# Fitting a minibinder to a hemerythrin-like protein

The surface this binder covered was a largely hydrophobic patch spanning several helices, bordered by the target's charged N-terminus and its C-terminal tail. The target was a hemerythrin-like domain-containing protein from Rhizobium giardinii, and the binder was a 63-residue miniprotein with four helices.

Target sequence: MHERKLTLCSTLEDIADSLPERVERLTCLTVASALLPLLHHAHHLEETIIFPAYDALPDATKAAGTTQRLRIEHVEDECFADELTEILFKIGREGEVANAEMFGFMLRGFFEGTRRHIAFESEHIAPIVRAAFAKAPHEI

Starting binder: MLRRLLERFLERNGDDDPTVRAKRIVLEALVRFEERGDPDSEDFRFLLELFKDSPFFRRFLRN

Predicted starting complex, target first:
Amino acid sequence: MHERKLTLCSTLEDIADSLPERVERLTCLTVASALLPLLHHAHHLEETIIFPAYDALPDATKAAGTTQRLRIEHVEDECFADELTEILFKIGREGEVANAEMFGFMLRGFFEGTRRHIAFESEHIAPIVRAAFAKAPHEI
Amino acid sequence: MLRRLLERFLERNGDDDPTVRAKRIVLEALVRFEERGDPDSEDFRFLLELFKDSPFFRRFLRN
Repeated sequence: MHERKLTLCSTLEDIADSLPERVERLTCLTVASALLPLLHHAHHLEETIIFPAYDALPDATKAAGTTQRLRIEHVEDECFADELTEILFKIGREGEVANAEMFGFMLRGFFEGTRRHIAFESEHIAPIVRAAFAKAPHEI
Repeated sequence: MLRRLLERFLERNGDDDPTVRAKRIVLEALVRFEERGDPDSEDFRFLLELFKDSPFFRRFLRN
């Protein structure tokens, strides 16, 4: 889940570094096809399983409103990814980058934001759930 | 295999403990993944990792 998102972030970074004259059209098409399906899949897993488990935990073990904020970020990231996808498809089909500086800024905003989002979940959501699951040495 | 574990868990734990409710949510999801033979093994492994520090669960999986 996170590994696949981080791999896409690395590819988006490579695309940003390749603008405008070294951009590879096949890479753009491949990422454009994969980006939203991966985000939808990862966000669905988190929102239907991980966040409900975190939310069920006692209030003393968690920060209030944390999963609500993360759900909002998922919506924002998906909207951002949708915009990137449109531009990536256009580059892949036509071979031209209309506004390379602006697109490079968009790519970097997205993959850096995604990296921060993943780091937060890895540092603050999963560890709290895991610790709670370990503290009661009952049957499971 | 995990369905048997879920059944034992439910027999021994009441639903009034918030931590039990959280464990149930993840364990039920693991059972669904196992019974469908799907989806992505990466997701299944991630959910299993939430139980990695549970001595009973870890011992059960090794056997």

All structures and binding changes were computed, not measured, and reflect how a structure prediction model judged each interface. Each mutant was built on and compared with the baseline, the best design up to that point.

## 1. L5E/V26A

L5E/V26A made the modelled interaction much weaker. In the starting binder, L5 on helix 1 lay against target I140, and V26 on helix 2 against target F133. The mutant could not be placed reliably. Adding charge at one hydrophobic contact and shrinking another could each have contributed.

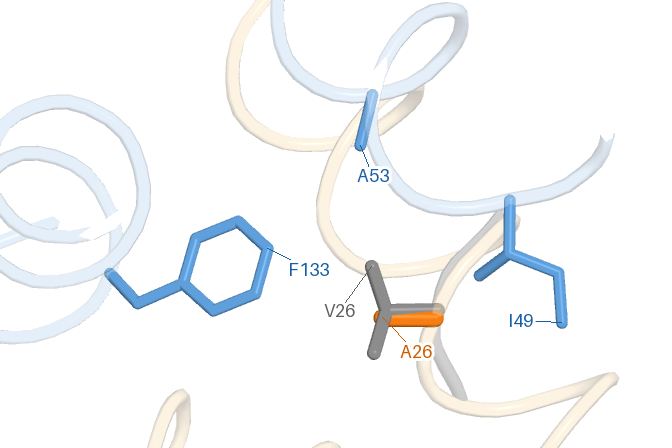
V26A with target I49, A53 and F133, showing the old side chain in gray, the new one in orange and target residues in blue. These views use one predicted model apiece and draw its polar contacts as dashes; a bond that most other predictions lack is treated as absent in the text.

## 2. P18E/T19R

Predicted binding was about the same with P18E/T19R, so the baseline stayed. At the start of helix 2, E18 kept proline's contact with target P58 and added L57. R19 rested on target P58 and A132, which threonine had only grazed. This edge apparently tolerated long, charged side chains.

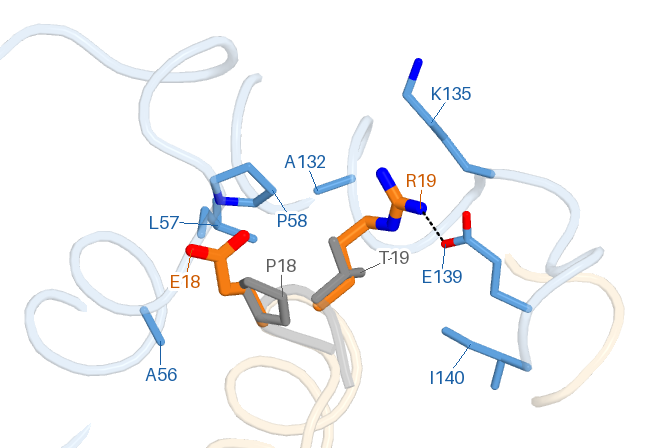
P18E and T19R beside target L57, P58 and A132.

## 3. N13Y/L27F

N13Y/L27F left the modelled interaction essentially unchanged and was not kept. The binder's loop residue 13 traded a faint touch on target H138 for packing against P137. On helix 2, L27 had only brushed target I140, and the larger phenylalanine found no lasting partner.

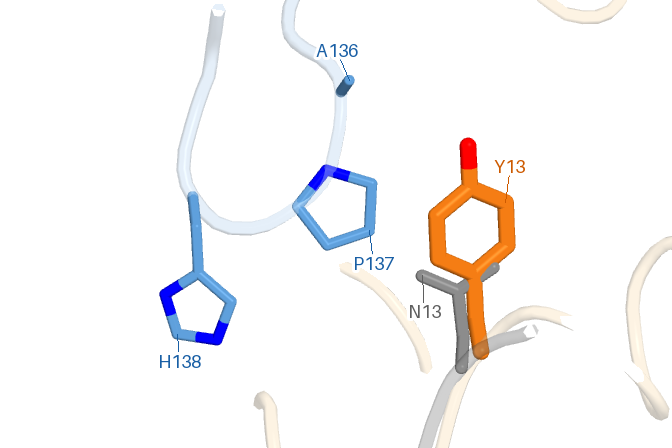
N13Y near target A136, P137 and H138.

## 4. T19R/E49D

The T19R/E49D mutant was predicted to bind about as tightly as the baseline, which remained in place. R19 leaned on target P58. On helix 3, D49 turned a glancing contact with target R130 into a salt bridge and a backbone hydrogen bond. Other packing, on target H41 and E139, disappeared, perhaps offsetting any gain.

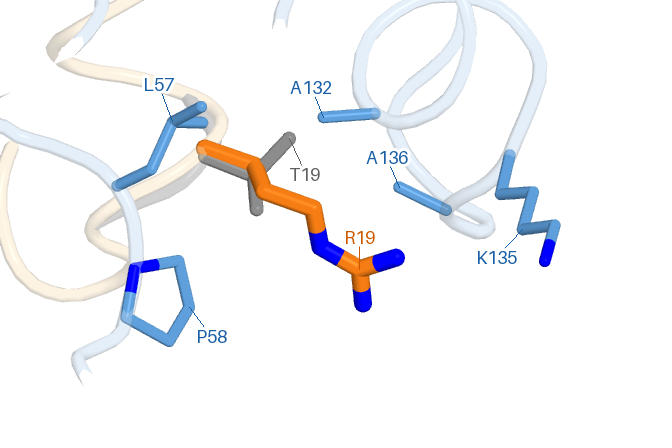
T19R with target L57, P58 and A132.

## 5. R8Q/E49K

With R8Q/E49K, the modelled interaction became far weaker. Q8 on helix 1 reached target I140, where arginine had made no stable contact, but K49 lost glutamate's light touch on target R130. Placing a positive charge near that arginine may have hurt. Binder K23 and E42 also lost hydrogen bonds to the target backbone.

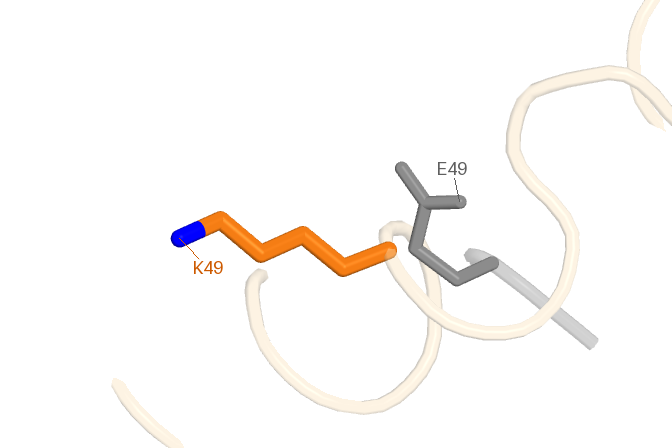
E49K, with no target residue close enough to be drawn.

## 6. R12L/L50V

R12L/L50V was predicted to bind much more weakly. R12 on helix 1 had formed a salt bridge with target E139, while L50 on helix 3 sat against target V129 and F133. No dependable binding arrangement emerged. Leucine cannot form that bridge, and valine is shorter and less suited to helices than leucine, so either substitution could be responsible.

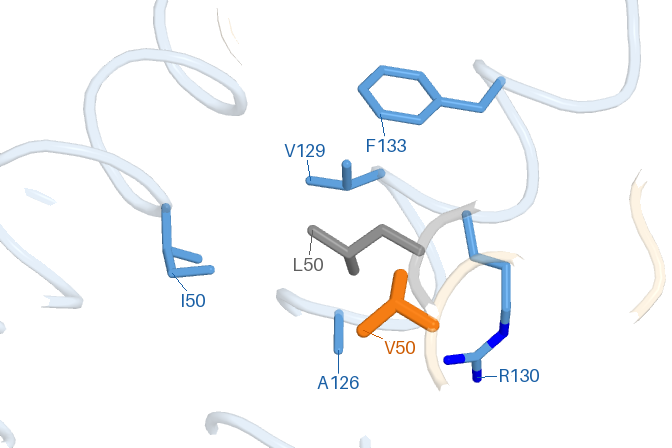
L50V laid onto the earlier design's pose, near target V129, R130 and F133.

## 7. F9L/F46E

F9L/F46E weakened the modelled interaction. Shrinking F9 on helix 1 removed its contact with target I140. On helix 3, F46 had touched target M1 and I50; glutamate kept M1 and hydrogen-bonded to its backbone, but lost I50. The binder shifted, and the new polar contact apparently did not replace the aromatic packing.

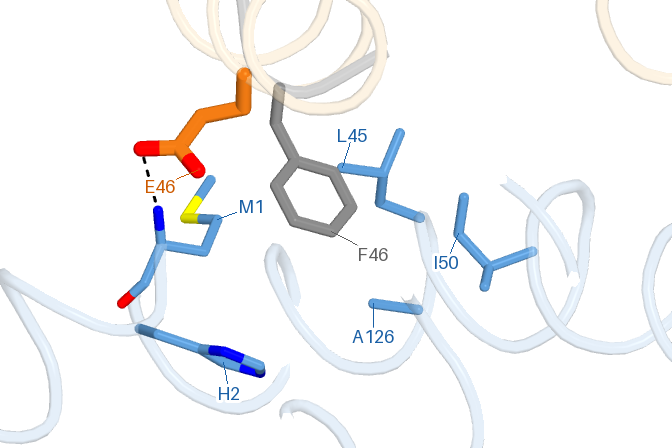
F46E among target M1, L45, I50 and A126.

## 8. F46D/S54A

Predicted binding also fell with F46D/S54A. D46 gained a salt bridge to target R4 and a hydrogen bond to H41, while loop residue A54 settled against target F133. Both acidic replacements at position 46 lost contact with target I50, suggesting that a hydrophobic ring suited this spot better, though neither was tested alone.

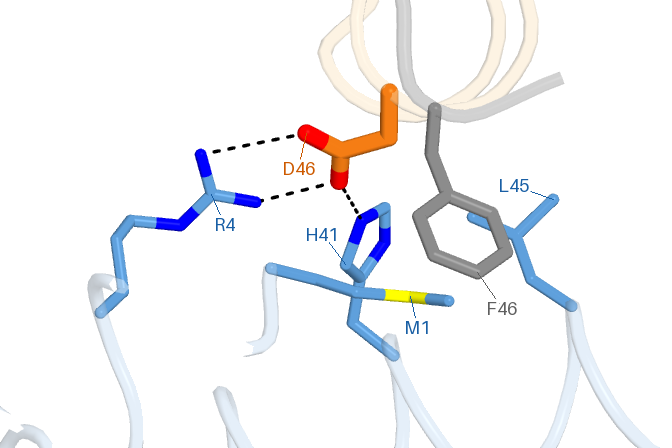
F46D with target M1, R4, H41 and L45, the old binder laid onto the new pose.

## 9. P18Y/F51W

The modelled interaction was far weaker for P18Y/F51W. Binder P18 had rested on target P58, and F51 on helix 3 against target F133. The larger rings may have crowded these sites, but without a trustworthy model of the complex, that remained a guess.

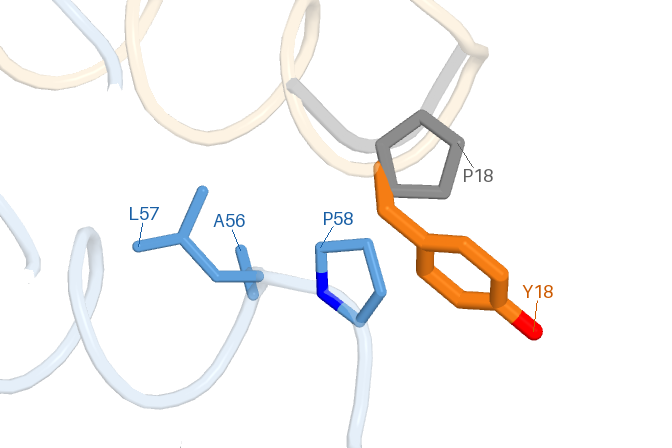
P18Y near target A56, L57 and P58.

## 10. A22S/K23Q

A22S/K23Q was predicted to bind more tightly and became the baseline. On helix 2, S22 preserved alanine's packing against target A53, L57 and F133 and added a hydrogen bond to the A53 backbone. Q23 stayed against target F133 but gave up lysine's hydrogen bonds to the F133 and I140 backbones. Serine plausibly helped by adding a hydroxyl with little bulk, although the two effects were not separated.

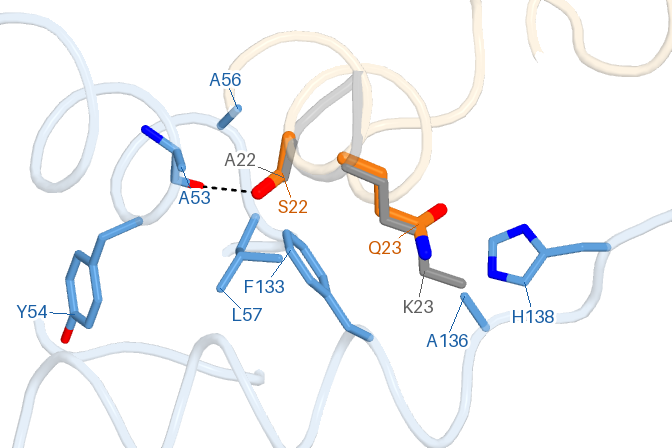
A22S and K23Q with target A53, L57, F133 and H138.

## 11. L48I/E49D

Adding L48I/E49D to the new baseline sharply weakened predicted binding. Position 48 on helix 3 made no persistent target contact before or after, and this time D49 formed no bridge to target R130. These local contacts did not explain the drop, though binder S22 and L50 lost packing on target F133 and V129, respectively.

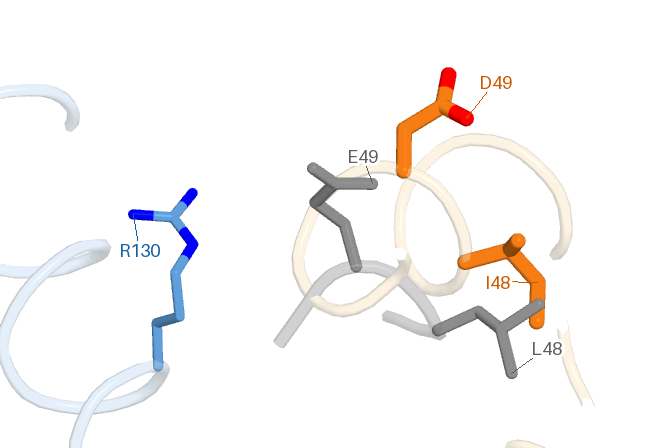
L48I and E49D with target R130.

## 12. P18W/E49Q

P18W/E49Q gave a much weaker modelled interaction. W18 touched target L57 as well as P58, and Q49 skimmed target R130 as glutamate had. The contacts offered no clear cause; extra bulk at 18 and lost charge at 49 were both possibilities.

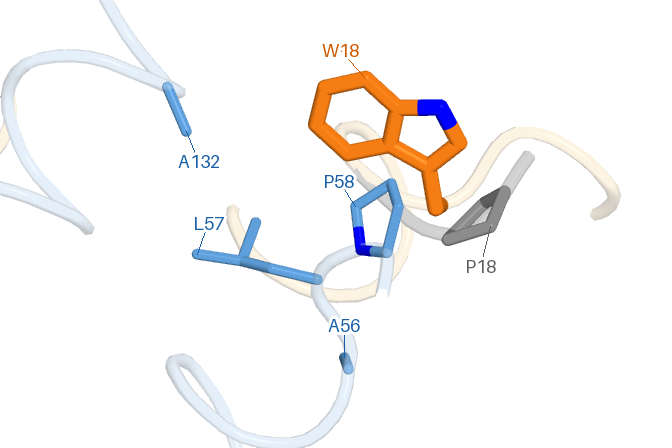
P18W beside target A56, L57, P58 and A132.

## 13. R21V/F56M

With R21V/F56M, the modelled interaction grew stronger, and both substitutions joined the baseline. V21 on helix 2 nestled against target A56, which arginine had scarcely reached. On helix 4, F56 had by now only grazed target H138, whereas M56 lay against I140. Binder L5 and F9 also regained that isoleucine. A compact valine and a flexible methionine may simply have fitted these nonpolar partners better.

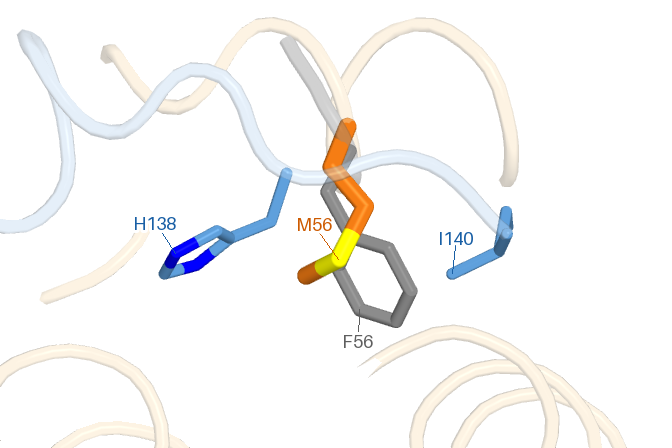
F56M with target H138 and I140.

## 14. E49D/F51R

The E49D/F51R mutant was predicted to bind far more weakly. D49 formed a salt bridge with target R130 and R51 still touched target F133, but binder L5, R8 and F9 all lost target I140. Putting a charge against F133 was a plausible cost, although E49D could not be cleared of blame.

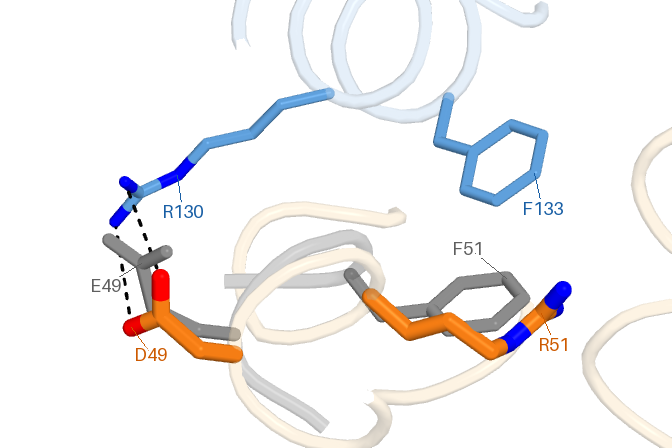
E49D and F51R near target R130 and F133.

## 15. D17L/P55Y

Predicted binding dropped steeply with D17L/P55Y. In the binder's loop, leucine could not keep D17's hydrogen bond to target H138. On helix 4, Y55 swapped proline's contact with target A134 for K135, A136 and P137, plus a backbone hydrogen bond with F133. Helix 1 meanwhile lost contacts with target H138 and I140, suggesting a less favorable hold on the tail.

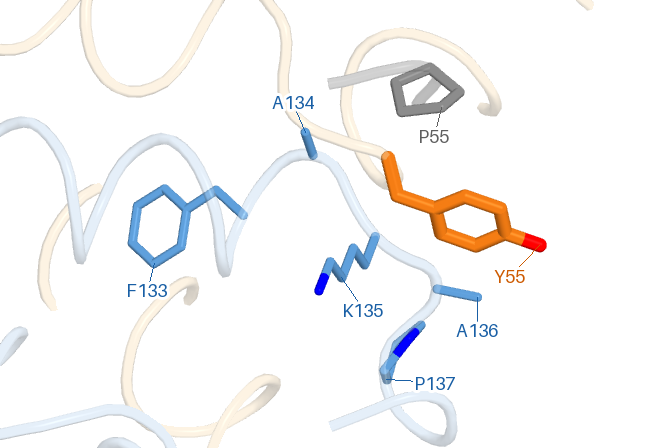
P55Y alongside target F133 through P137.

## 16. P18T/S22I

P18T/S22I greatly weakened the modelled interaction. P18 had met target P58, and S22 had fitted among target A53, L57 and F133. The mutant had no convincing placement. Isoleucine lacks serine's hydrogen-bonding hydroxyl and was probably too large here, though threonine at 18 may have contributed.

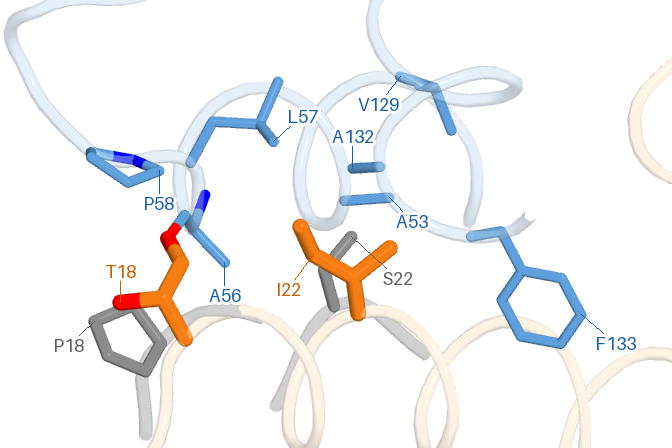
P18T and S22I with target A53, L57, P58 and F133.

## 17. T19V/Q23E

T19V/Q23E made little difference to predicted binding and was not carried forward. V19 retained threonine's contact with target H138 and added P58. E23, nearly the same shape as glutamine, preserved both the packing on target F133 and the hydrogen bond to H138 seen in the baseline.

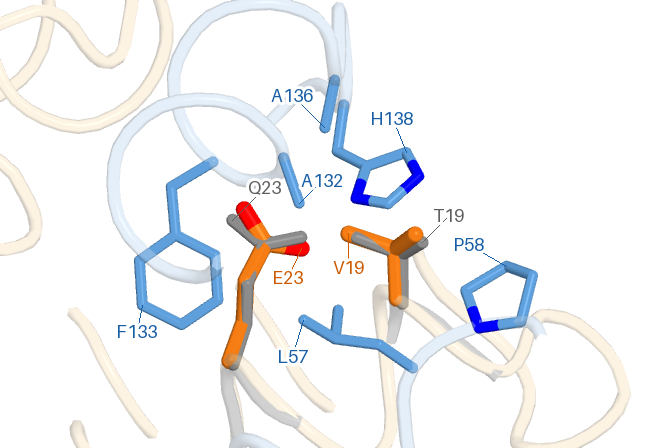
T19V and Q23E near target P58, F133 and H138.

## 18. E42V/L50W

Much weaker binding was predicted for E42V/L50W. E42 on helix 3 had hydrogen-bonded to the backbone of target M1, H2 and E3 and formed a salt bridge with R4; valine merely brushed M1. W50 reached target I50 and R130 but lost F133. Either the missing polar anchor or the oversized ring could explain the result.

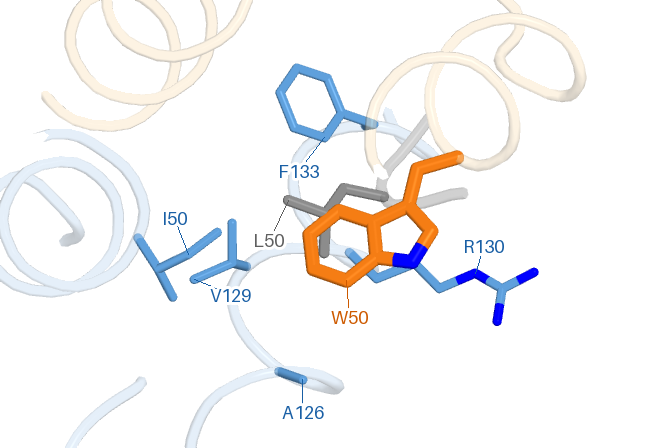
L50W among target I50, A126, V129, R130 and F133.

## What this target wants from a binder

The best design carried R21V/A22S/K23Q/F56M, from mutants 10 and 13. Its complex was modelled with confidence, and it was predicted to bind far more tightly than the start.

Final binder: MLRRLLERFLERNGDDDPTVVSQRIVLEALVRFEERGDPDSEDFRFLLELFKDSPMFRRFLRN

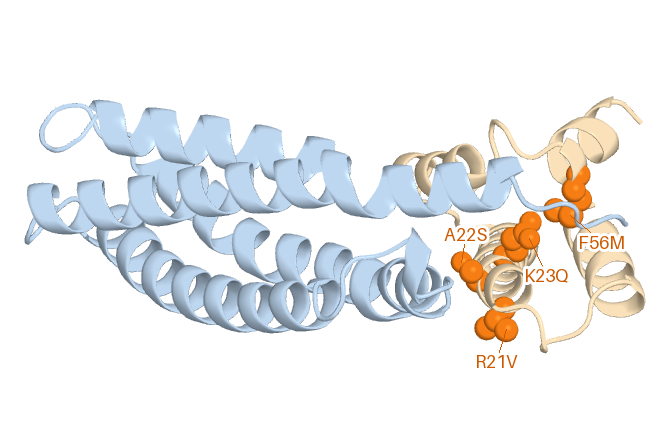
The final complex, with the target in pale blue, the binder in pale orange and side chains that differ from the start as orange spheres.

The predictions favored a hydrophobic face on helices 2 and 3. Binder V26, L50 and F51 gathered around target F133; binder I25, A29 and L47 covered target I49; and the binder's aromatic F46 spanned target M1, I50 and A126. Beside that face, the preferred combination was a compact nonpolar residue at 21, a small hydrogen-bond donor at 22, and glutamine or glutamate at 23.

The favored design also held both ends of the target. Its acidic E42 engaged the N-terminus, while L5, F9 and M56 surrounded target I140 and D17 hydrogen-bonded to target H138.

Because substitutions came in pairs, rules for single positions remain inferences. Still, the predictions argued against large rings at binder position 18, bulk at 22, resizing L50, charge at 5, 46 or 51, and removing the acids at 17, 42 or 49. New salt bridges or extra edge contacts did not by themselves signal stronger predicted binding, especially when existing hydrophobic packing was lost.